Side-chain changes in a minibinder against a PilT domain protein

A tyrosine on one of the target's helices lies in the middle of this binding site, with leucines, a methionine and several charged side chains around it. The target is a PilT protein domain protein from Pseudomonadota, and the binder is a 63-residue helical minibinder. All the structures here come from a model, and every effect on binding is a prediction drawn from them, with nothing measured.

Target sequence: MKYLLDTHALVWWLMDDPRLSAAARAALTNGDNEVAASAVSAFEIATKHRLGKWPEVGTLCADFVTYVMAERFVLLPVEPSHALLAGQLTGDHKDPFDRLLAAQSKLESLTLVTADKAFNVFDVECLW

Starting binder: SMPERLVLIAVKRAIELDGVTPGNAKRILEKAESLLEGARTDDEFAAVAREMLRLTEEVAAAQ

A model of the two together, with the target as the first chain:
Amino acid sequence: MKYLLDTHALVWWLMDDPRLSAAARAALTNGDNEVAASAVSAFEIATKHRLGKWPEVGTLCADFVTYVMAERFVLLPVEPSHALLAGQLTGDHKDPFDRLLAAQSKLESLTLVTADKAFNVFDVECLW
Amino acid sequence: SMPERLVLIAVKRAIELDGVTPGNAKRILEKAESLLEGARTDDEFAAVAREMLRLTEEVAAAQ
């Protein structure tokens, strides 16, 4: 498995949103690249939709698994080791969704597809 | 609409990934558009997605 999508990159791919970078789109279009979508992203979209911060993800929230499996992405569960490392990561970035994704990226040896330079504090390999 | 776009993109990608023929792809997409006209809630859009993705798999297997 090669790539882990951050939540915005996942949503932008699923919705064919032009905010997805050319490099990210090329990596995701290449069928030889195995791609993971995290349970953390399900938690993030459900949370932000409930809070009124991301209304357009409502249909995705209604059946996250169906949309992810249609892409032939691997659904990556959150393991206790992921959660422990997320809590332990040093770096001045407090977003729990990002900390969990960074921990999964490190422990599963995945390149994180993200536009967010805040991930740099966690020393994860990023693609954008 | 955004919910409709999400469903249609998912169906189009399943058509490509499963190697559905152009004629069958047209019929699948026409059916999806018809079902989407009746959908109003997020749960209804998700139900259309599930049905159309299942149909796409069935059509591909029968080719």

That tyrosine is target Y67, and binder L6, A10 and A49 all rest against it. The binder's first helix runs from target M15 and D16 across to E71 and R72, while its third helix follows the target from G58 to A70. Each step makes a change to the incumbent, meaning the best design so far, and is judged against it.

The first step is I9M, in the binder's first helix, and predicted affinity falls sharply. The isoleucine lies against target M15 and D16, where a helix gives way to a loop. With methionine, the model cannot settle on a placement for the binder, so there are no new contacts to read. A longer side chain may simply not fit here. I9 stays.

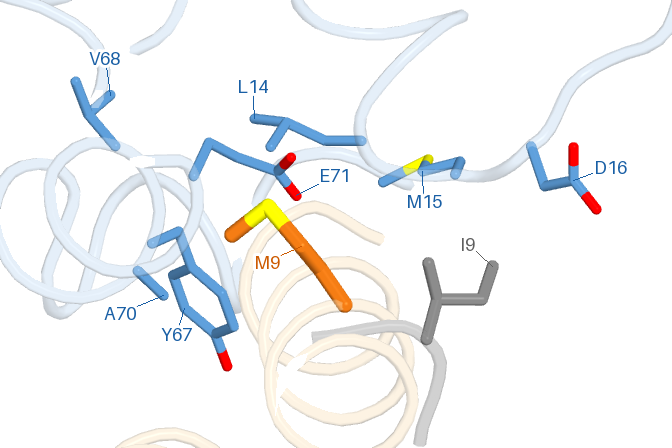
Binder change I9M laid onto the earlier design's pose, with the old side chain gray, the new one orange, and target residues including M15, D16 and Y67 blue. Only one of the repeated predictions is pictured each time, with dashes for its possible hydrogen bonds; only those that persist from model to model count as bonds in the text.

With D18E, further along the same helix, the design is much less likely to bind, by the model. The aspartate forms a salt bridge with target R72, whereas the glutamate variant has no reliable bound position. Both side chains are negative, which suggests that the geometry of the pairing matters and that one extra methylene is enough to upset it. The change is dropped.

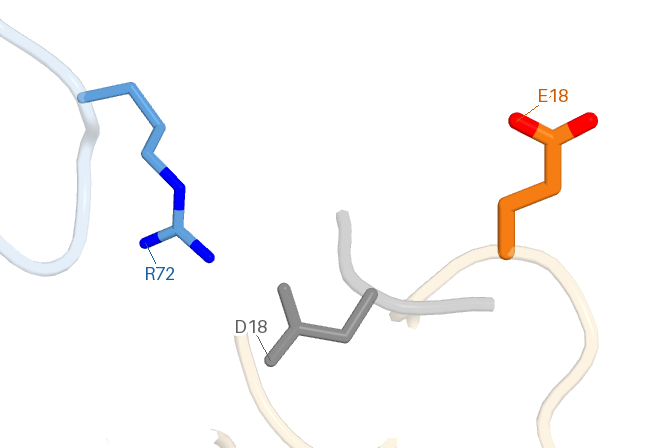
Binder change D18E laid onto the earlier design's pose, beside target R72.

D43M, in the third helix, gives a poorer predicted binder. The aspartate only grazes target A62, yet with methionine there the docking becomes uncertain. So faint a contact does not explain the loss. The starting design remains the incumbent.

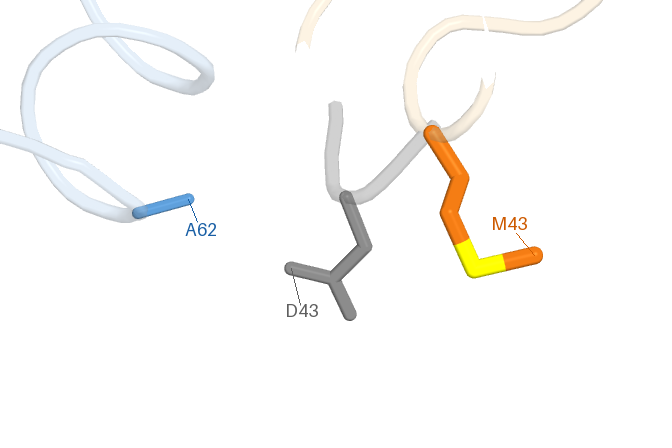
Binder change D43M, shown with target A62.

Next comes I9T, and predicted affinity rises. Where isoleucine presses on target M15 and D16, the smaller threonine just brushes the stretch from W13 to D16, and binder R5 gains a contact with target M15. Taken with the methionine result, this suggests that less bulk at position 9 lets the helix settle more comfortably. A hydroxyl may also be a better neighbor for the charged D16 than a hydrocarbon is. T9 is carried forward.

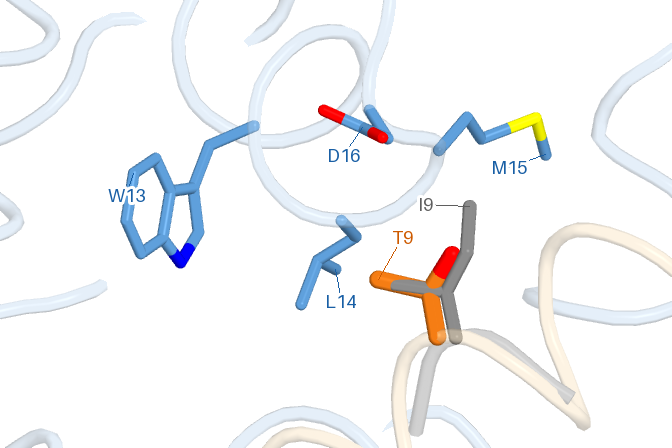
Binder change I9T, with target W13, L14, M15 and D16.

M2P, at the start of the first helix, scores level with the incumbent. Methionine touches target M15 and E56, while proline keeps only E56. Proline is usually easy to accommodate in a helix's first turn, and the contact with M15 appears to be worth little from this position. M2 stays.

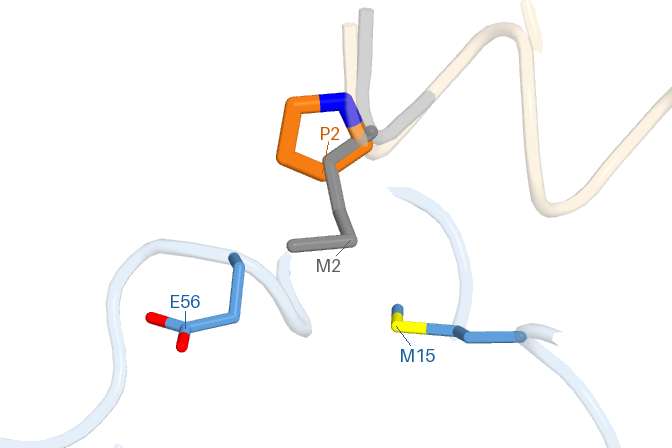
Binder change M2P, with target M15 and E56.

The following step, L17R in the first helix, scores above the incumbent. Leucine lies against target E71 and R72. Arginine keeps both contacts and adds a hydrogen bond to the backbone of target A70, although it brings a positive charge close to R72.

Binder R13 rearranges too. It gives up its close fit against target E71, hydrogen-bonds to the backbone of target W13 and forms a salt bridge with D16, while coming near the like charge of target R25. The gain could come from having a long, basic side chain near E71, from the shift in R13, or from both. R17 joins T9 in the incumbent.

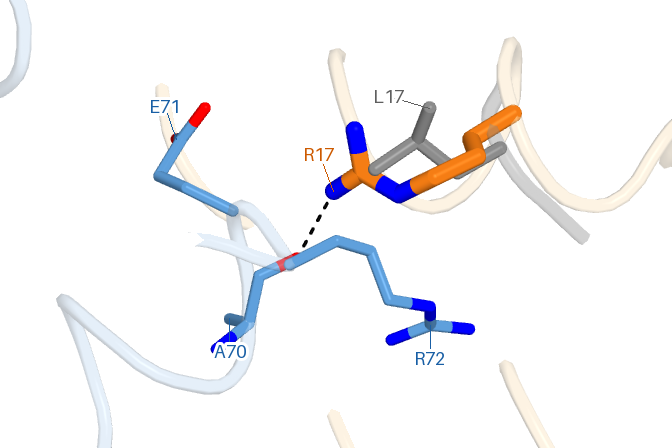
Binder change L17R, with target A70, E71 and R72.

Tried on this new background, M2P leaves predicted affinity about where it is. Methionine and proline each touch only target E56 in this comparison, so the interface hardly differs. The methionine is kept.

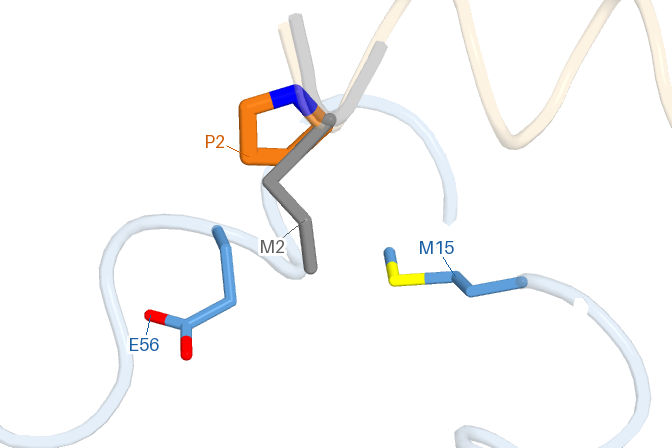
Binder change M2P, drawn near target M15 and E56.

A46N, in the third helix, makes the design far more likely to bind, by the model. Alanine sits at the edge of contact with target T59, A62, D63 and Y67. Asparagine reaches into that space, lying against D63 and Y67 and forming hydrogen bonds with the backbone of T59 and with Y67. Its amide can both donate and accept hydrogen bonds, which probably lets it link polar groups that a methyl leaves unused. N46 is carried forward.

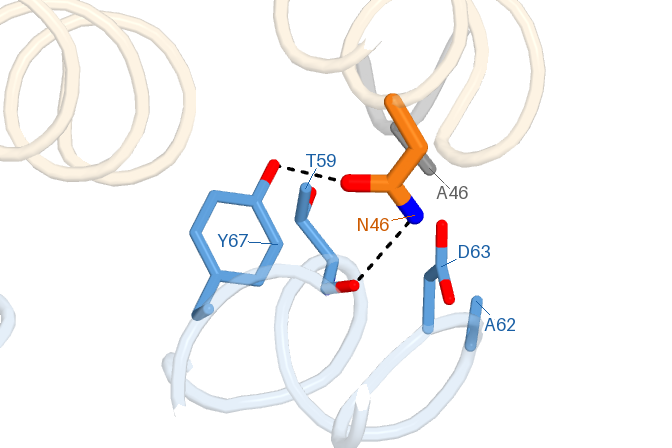
Binder change A46N, among target T59, A62, D63 and Y67.

At the same position, N46F is predicted to be severely damaging. Phenylalanine still touches target D63, but the hydrogen bonds to T59 and Y67 are gone, as is the close fit against the tyrosine. Binder R50 also loses its salt bridge with D63. Filling the space is apparently not enough, since the ring cannot replace the amide's bonds and may disturb its neighbors. The incumbent keeps N46.

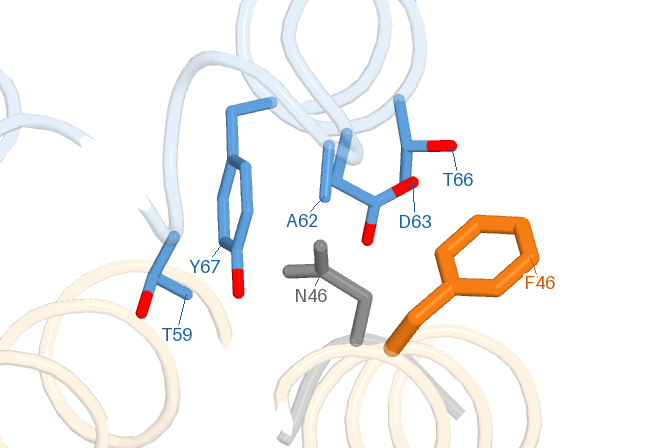
Binder change N46F, with target T59, A62, D63, T66 and Y67.

M2P comes up again, now alongside N46, and is predicted to be tolerated without being an advantage. Proline holds on to target E56 and gives up the methionine's contact with M15. The incumbent is unchanged.

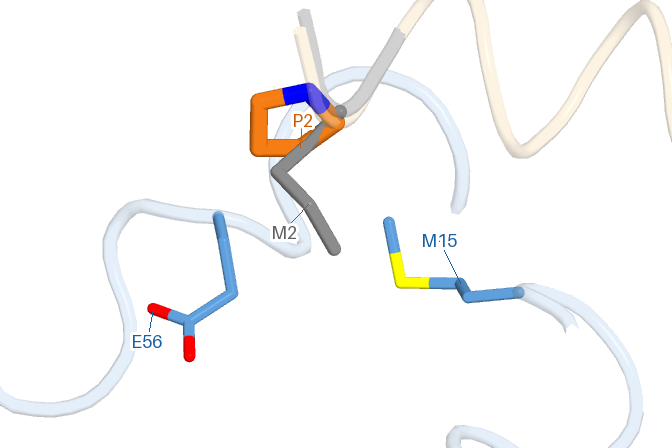
Binder change M2P, next to target M15 and E56.

R5V, in the first helix, gives about as good a predicted binder as the incumbent. Arginine lies against target M15 and hydrogen-bonds to the backbone of M15 and D16, while valine retains just the nonpolar contact with M15. Those hydrogen bonds seem to add little overall, perhaps because water competes for them and a flexible arginine is costly to hold still. R5 stays.

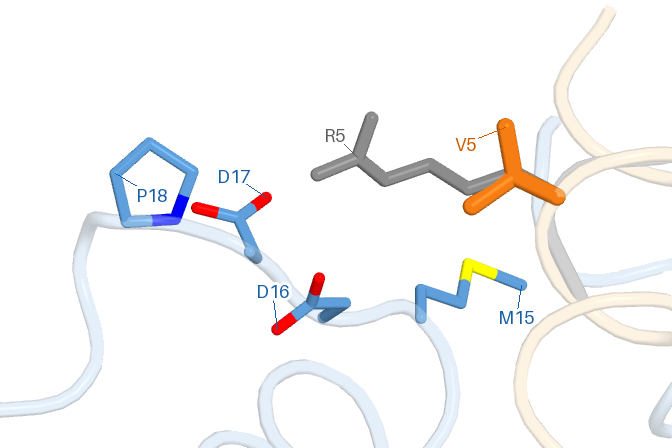
Binder change R5V, with target M15, D16, D17 and P18.

With D42H, in the third helix, predicted affinity holds steady. Histidine does what aspartate does, resting on target G58 and T59 and hydrogen-bonding to both the backbone and the side chain of T59. The negative charge therefore looks dispensable when those bonds survive. D42 is retained.

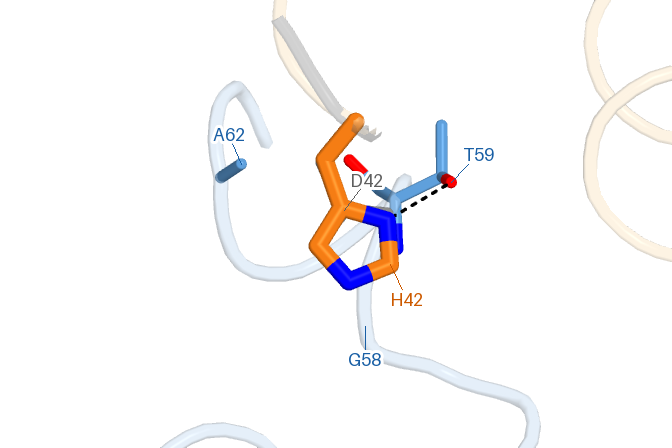
Binder change D42H, with target G58, T59 and A62.

A10V, in the first helix, scores about the same as the incumbent. Either side chain sits against target Y67, and in the valine variant binder R17 picks up a salt bridge with target E71. There seems to be room for a slightly larger group, but neither that nor the new charge pair brings a clear predicted benefit. A10 stays.

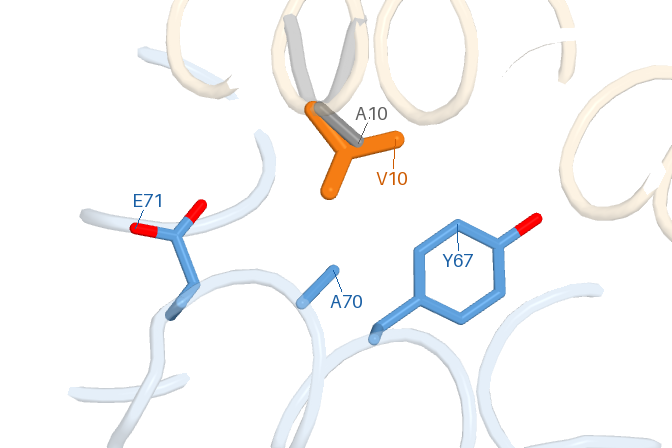
Binder change A10V, with target Y67, A70 and E71.

F45Y, in the third helix, is predicted to be neutral. Both rings make only glancing contact with target T59 and Y67, and the added hydroxyl finds no hydrogen-bond partner on the target. The change is not adopted.

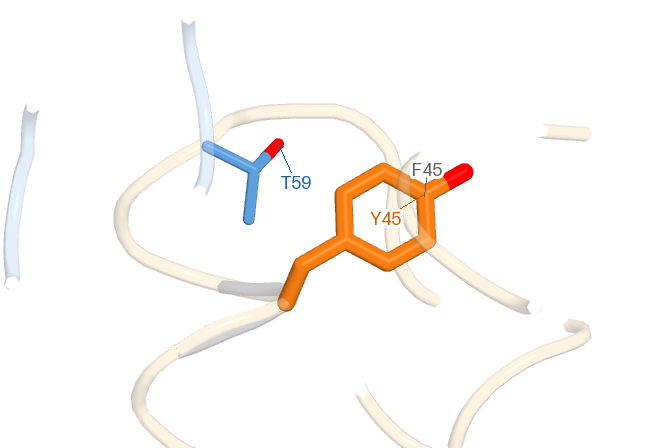
Binder change F45Y, beside target T59.

After R17K, the design is about as likely to bind as before, by the model. Arginine hydrogen-bonds to the backbone of target A70 and lies against the similarly charged R72. Lysine loses the A70 bond, but touches E71 and R72 and forms a salt bridge with E71. The advantage over leucine thus probably reflects a long, positive side chain more than any single bond. R17 remains.

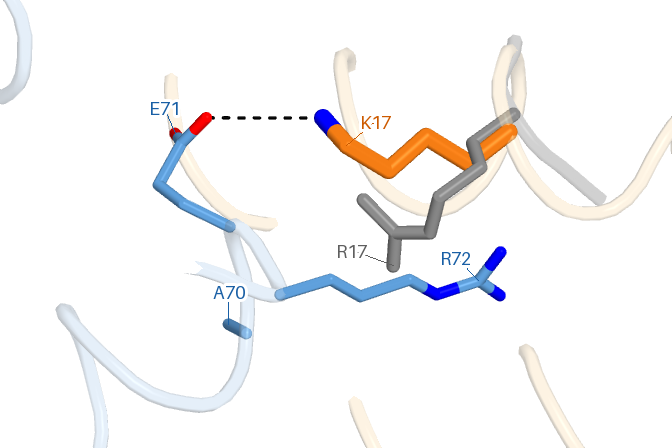
Binder change R17K, with target A70, E71 and R72.

Predicted affinity falls with R50F, in the third helix. Arginine forms a salt bridge with target D63, whereas phenylalanine makes no lasting contact with the target. The likely cause is the loss of that charge pair, which an aromatic ring has little means of replacing beside a carboxylate. R50 stays.

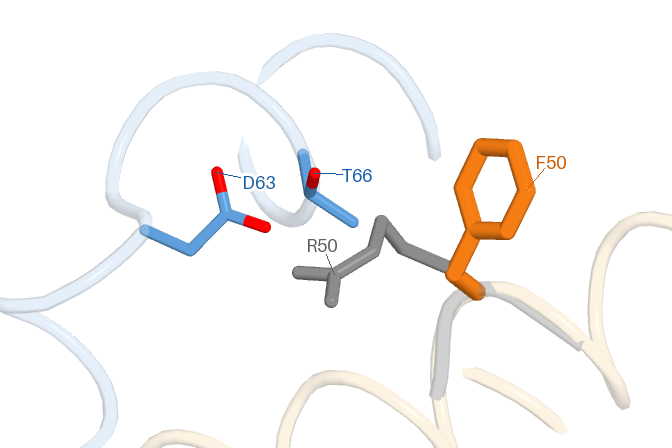
Binder change R50F, with target D63 and T66.

D42N scores on a par with the incumbent. Asparagine loses the contact with target G58 but still rests on T59 and hydrogen-bonds to its backbone and side chain. As with histidine, this points to hydrogen bonding as the job of position 42, with or without a charge. The incumbent keeps D42.

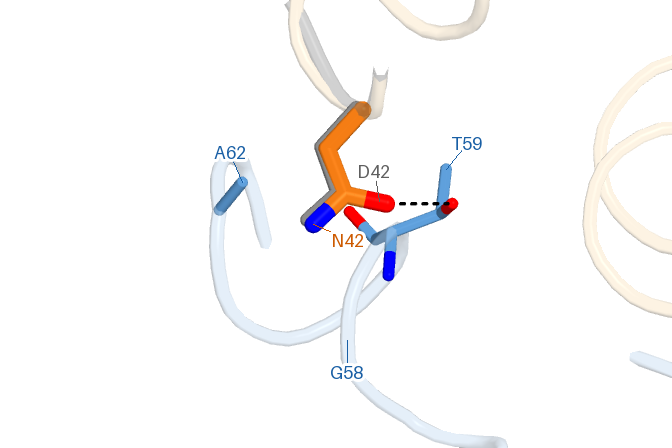
Binder change D42N, with target G58, T59 and A62.

The best design overall carries I9T, L17R and A46N. It is a far better predicted binder than the start, and the model is confident about its interface.

Final binder: SMPERLVLTAVKRAIERDGVTPGNAKRILEKAESLLEGARTDDEFNAVAREMLRLTEEVAAAQ

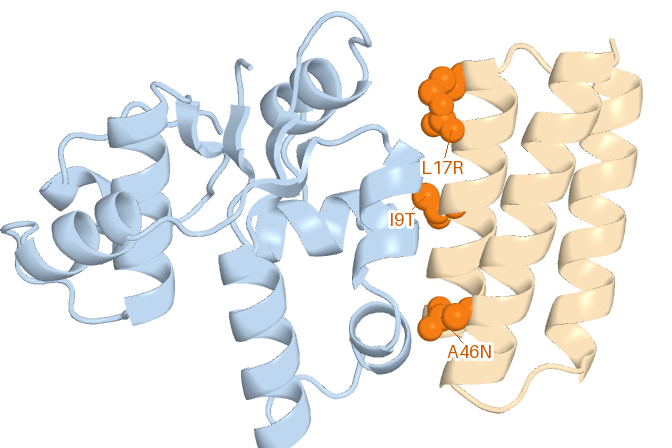
The whole final complex, with the target pale blue, the binder pale orange, and the side chains that differ from the start as orange spheres.

For this target, the predictions favor a nonpolar center surrounded by polar side chains of well-matched length. Binder L6, A10 and A49 cover target Y67, with L6 also reaching L14, M15 and L60, and binder L53 covers target A70. Of these positions only 10 is varied, and it accepts alanine or valine. On the third helix, the predictions favor a compact amide at 46 to bond with target T59 and Y67, an arginine at 50 to pair with target D63, and a hydrogen-bonding partner for T59 at 42, where aspartate, histidine and asparagine all serve.

On the first helix, they favor a small, polar residue at 9, arginine or lysine at 17 near target E71, and aspartate at 18, which pairs with target R72 in the starting design. Binder R13 bridges to target D16 and E71 in the final model, though no change tests it directly. Positions 2, 5 and 45 accept the replacements tried. The predictions argue against methionine at 9 or 43, against lengthening the acid at 18, and against phenylalanine at 46 or 50, where the target offers hydrogen bonds and a charge that the ring cannot use.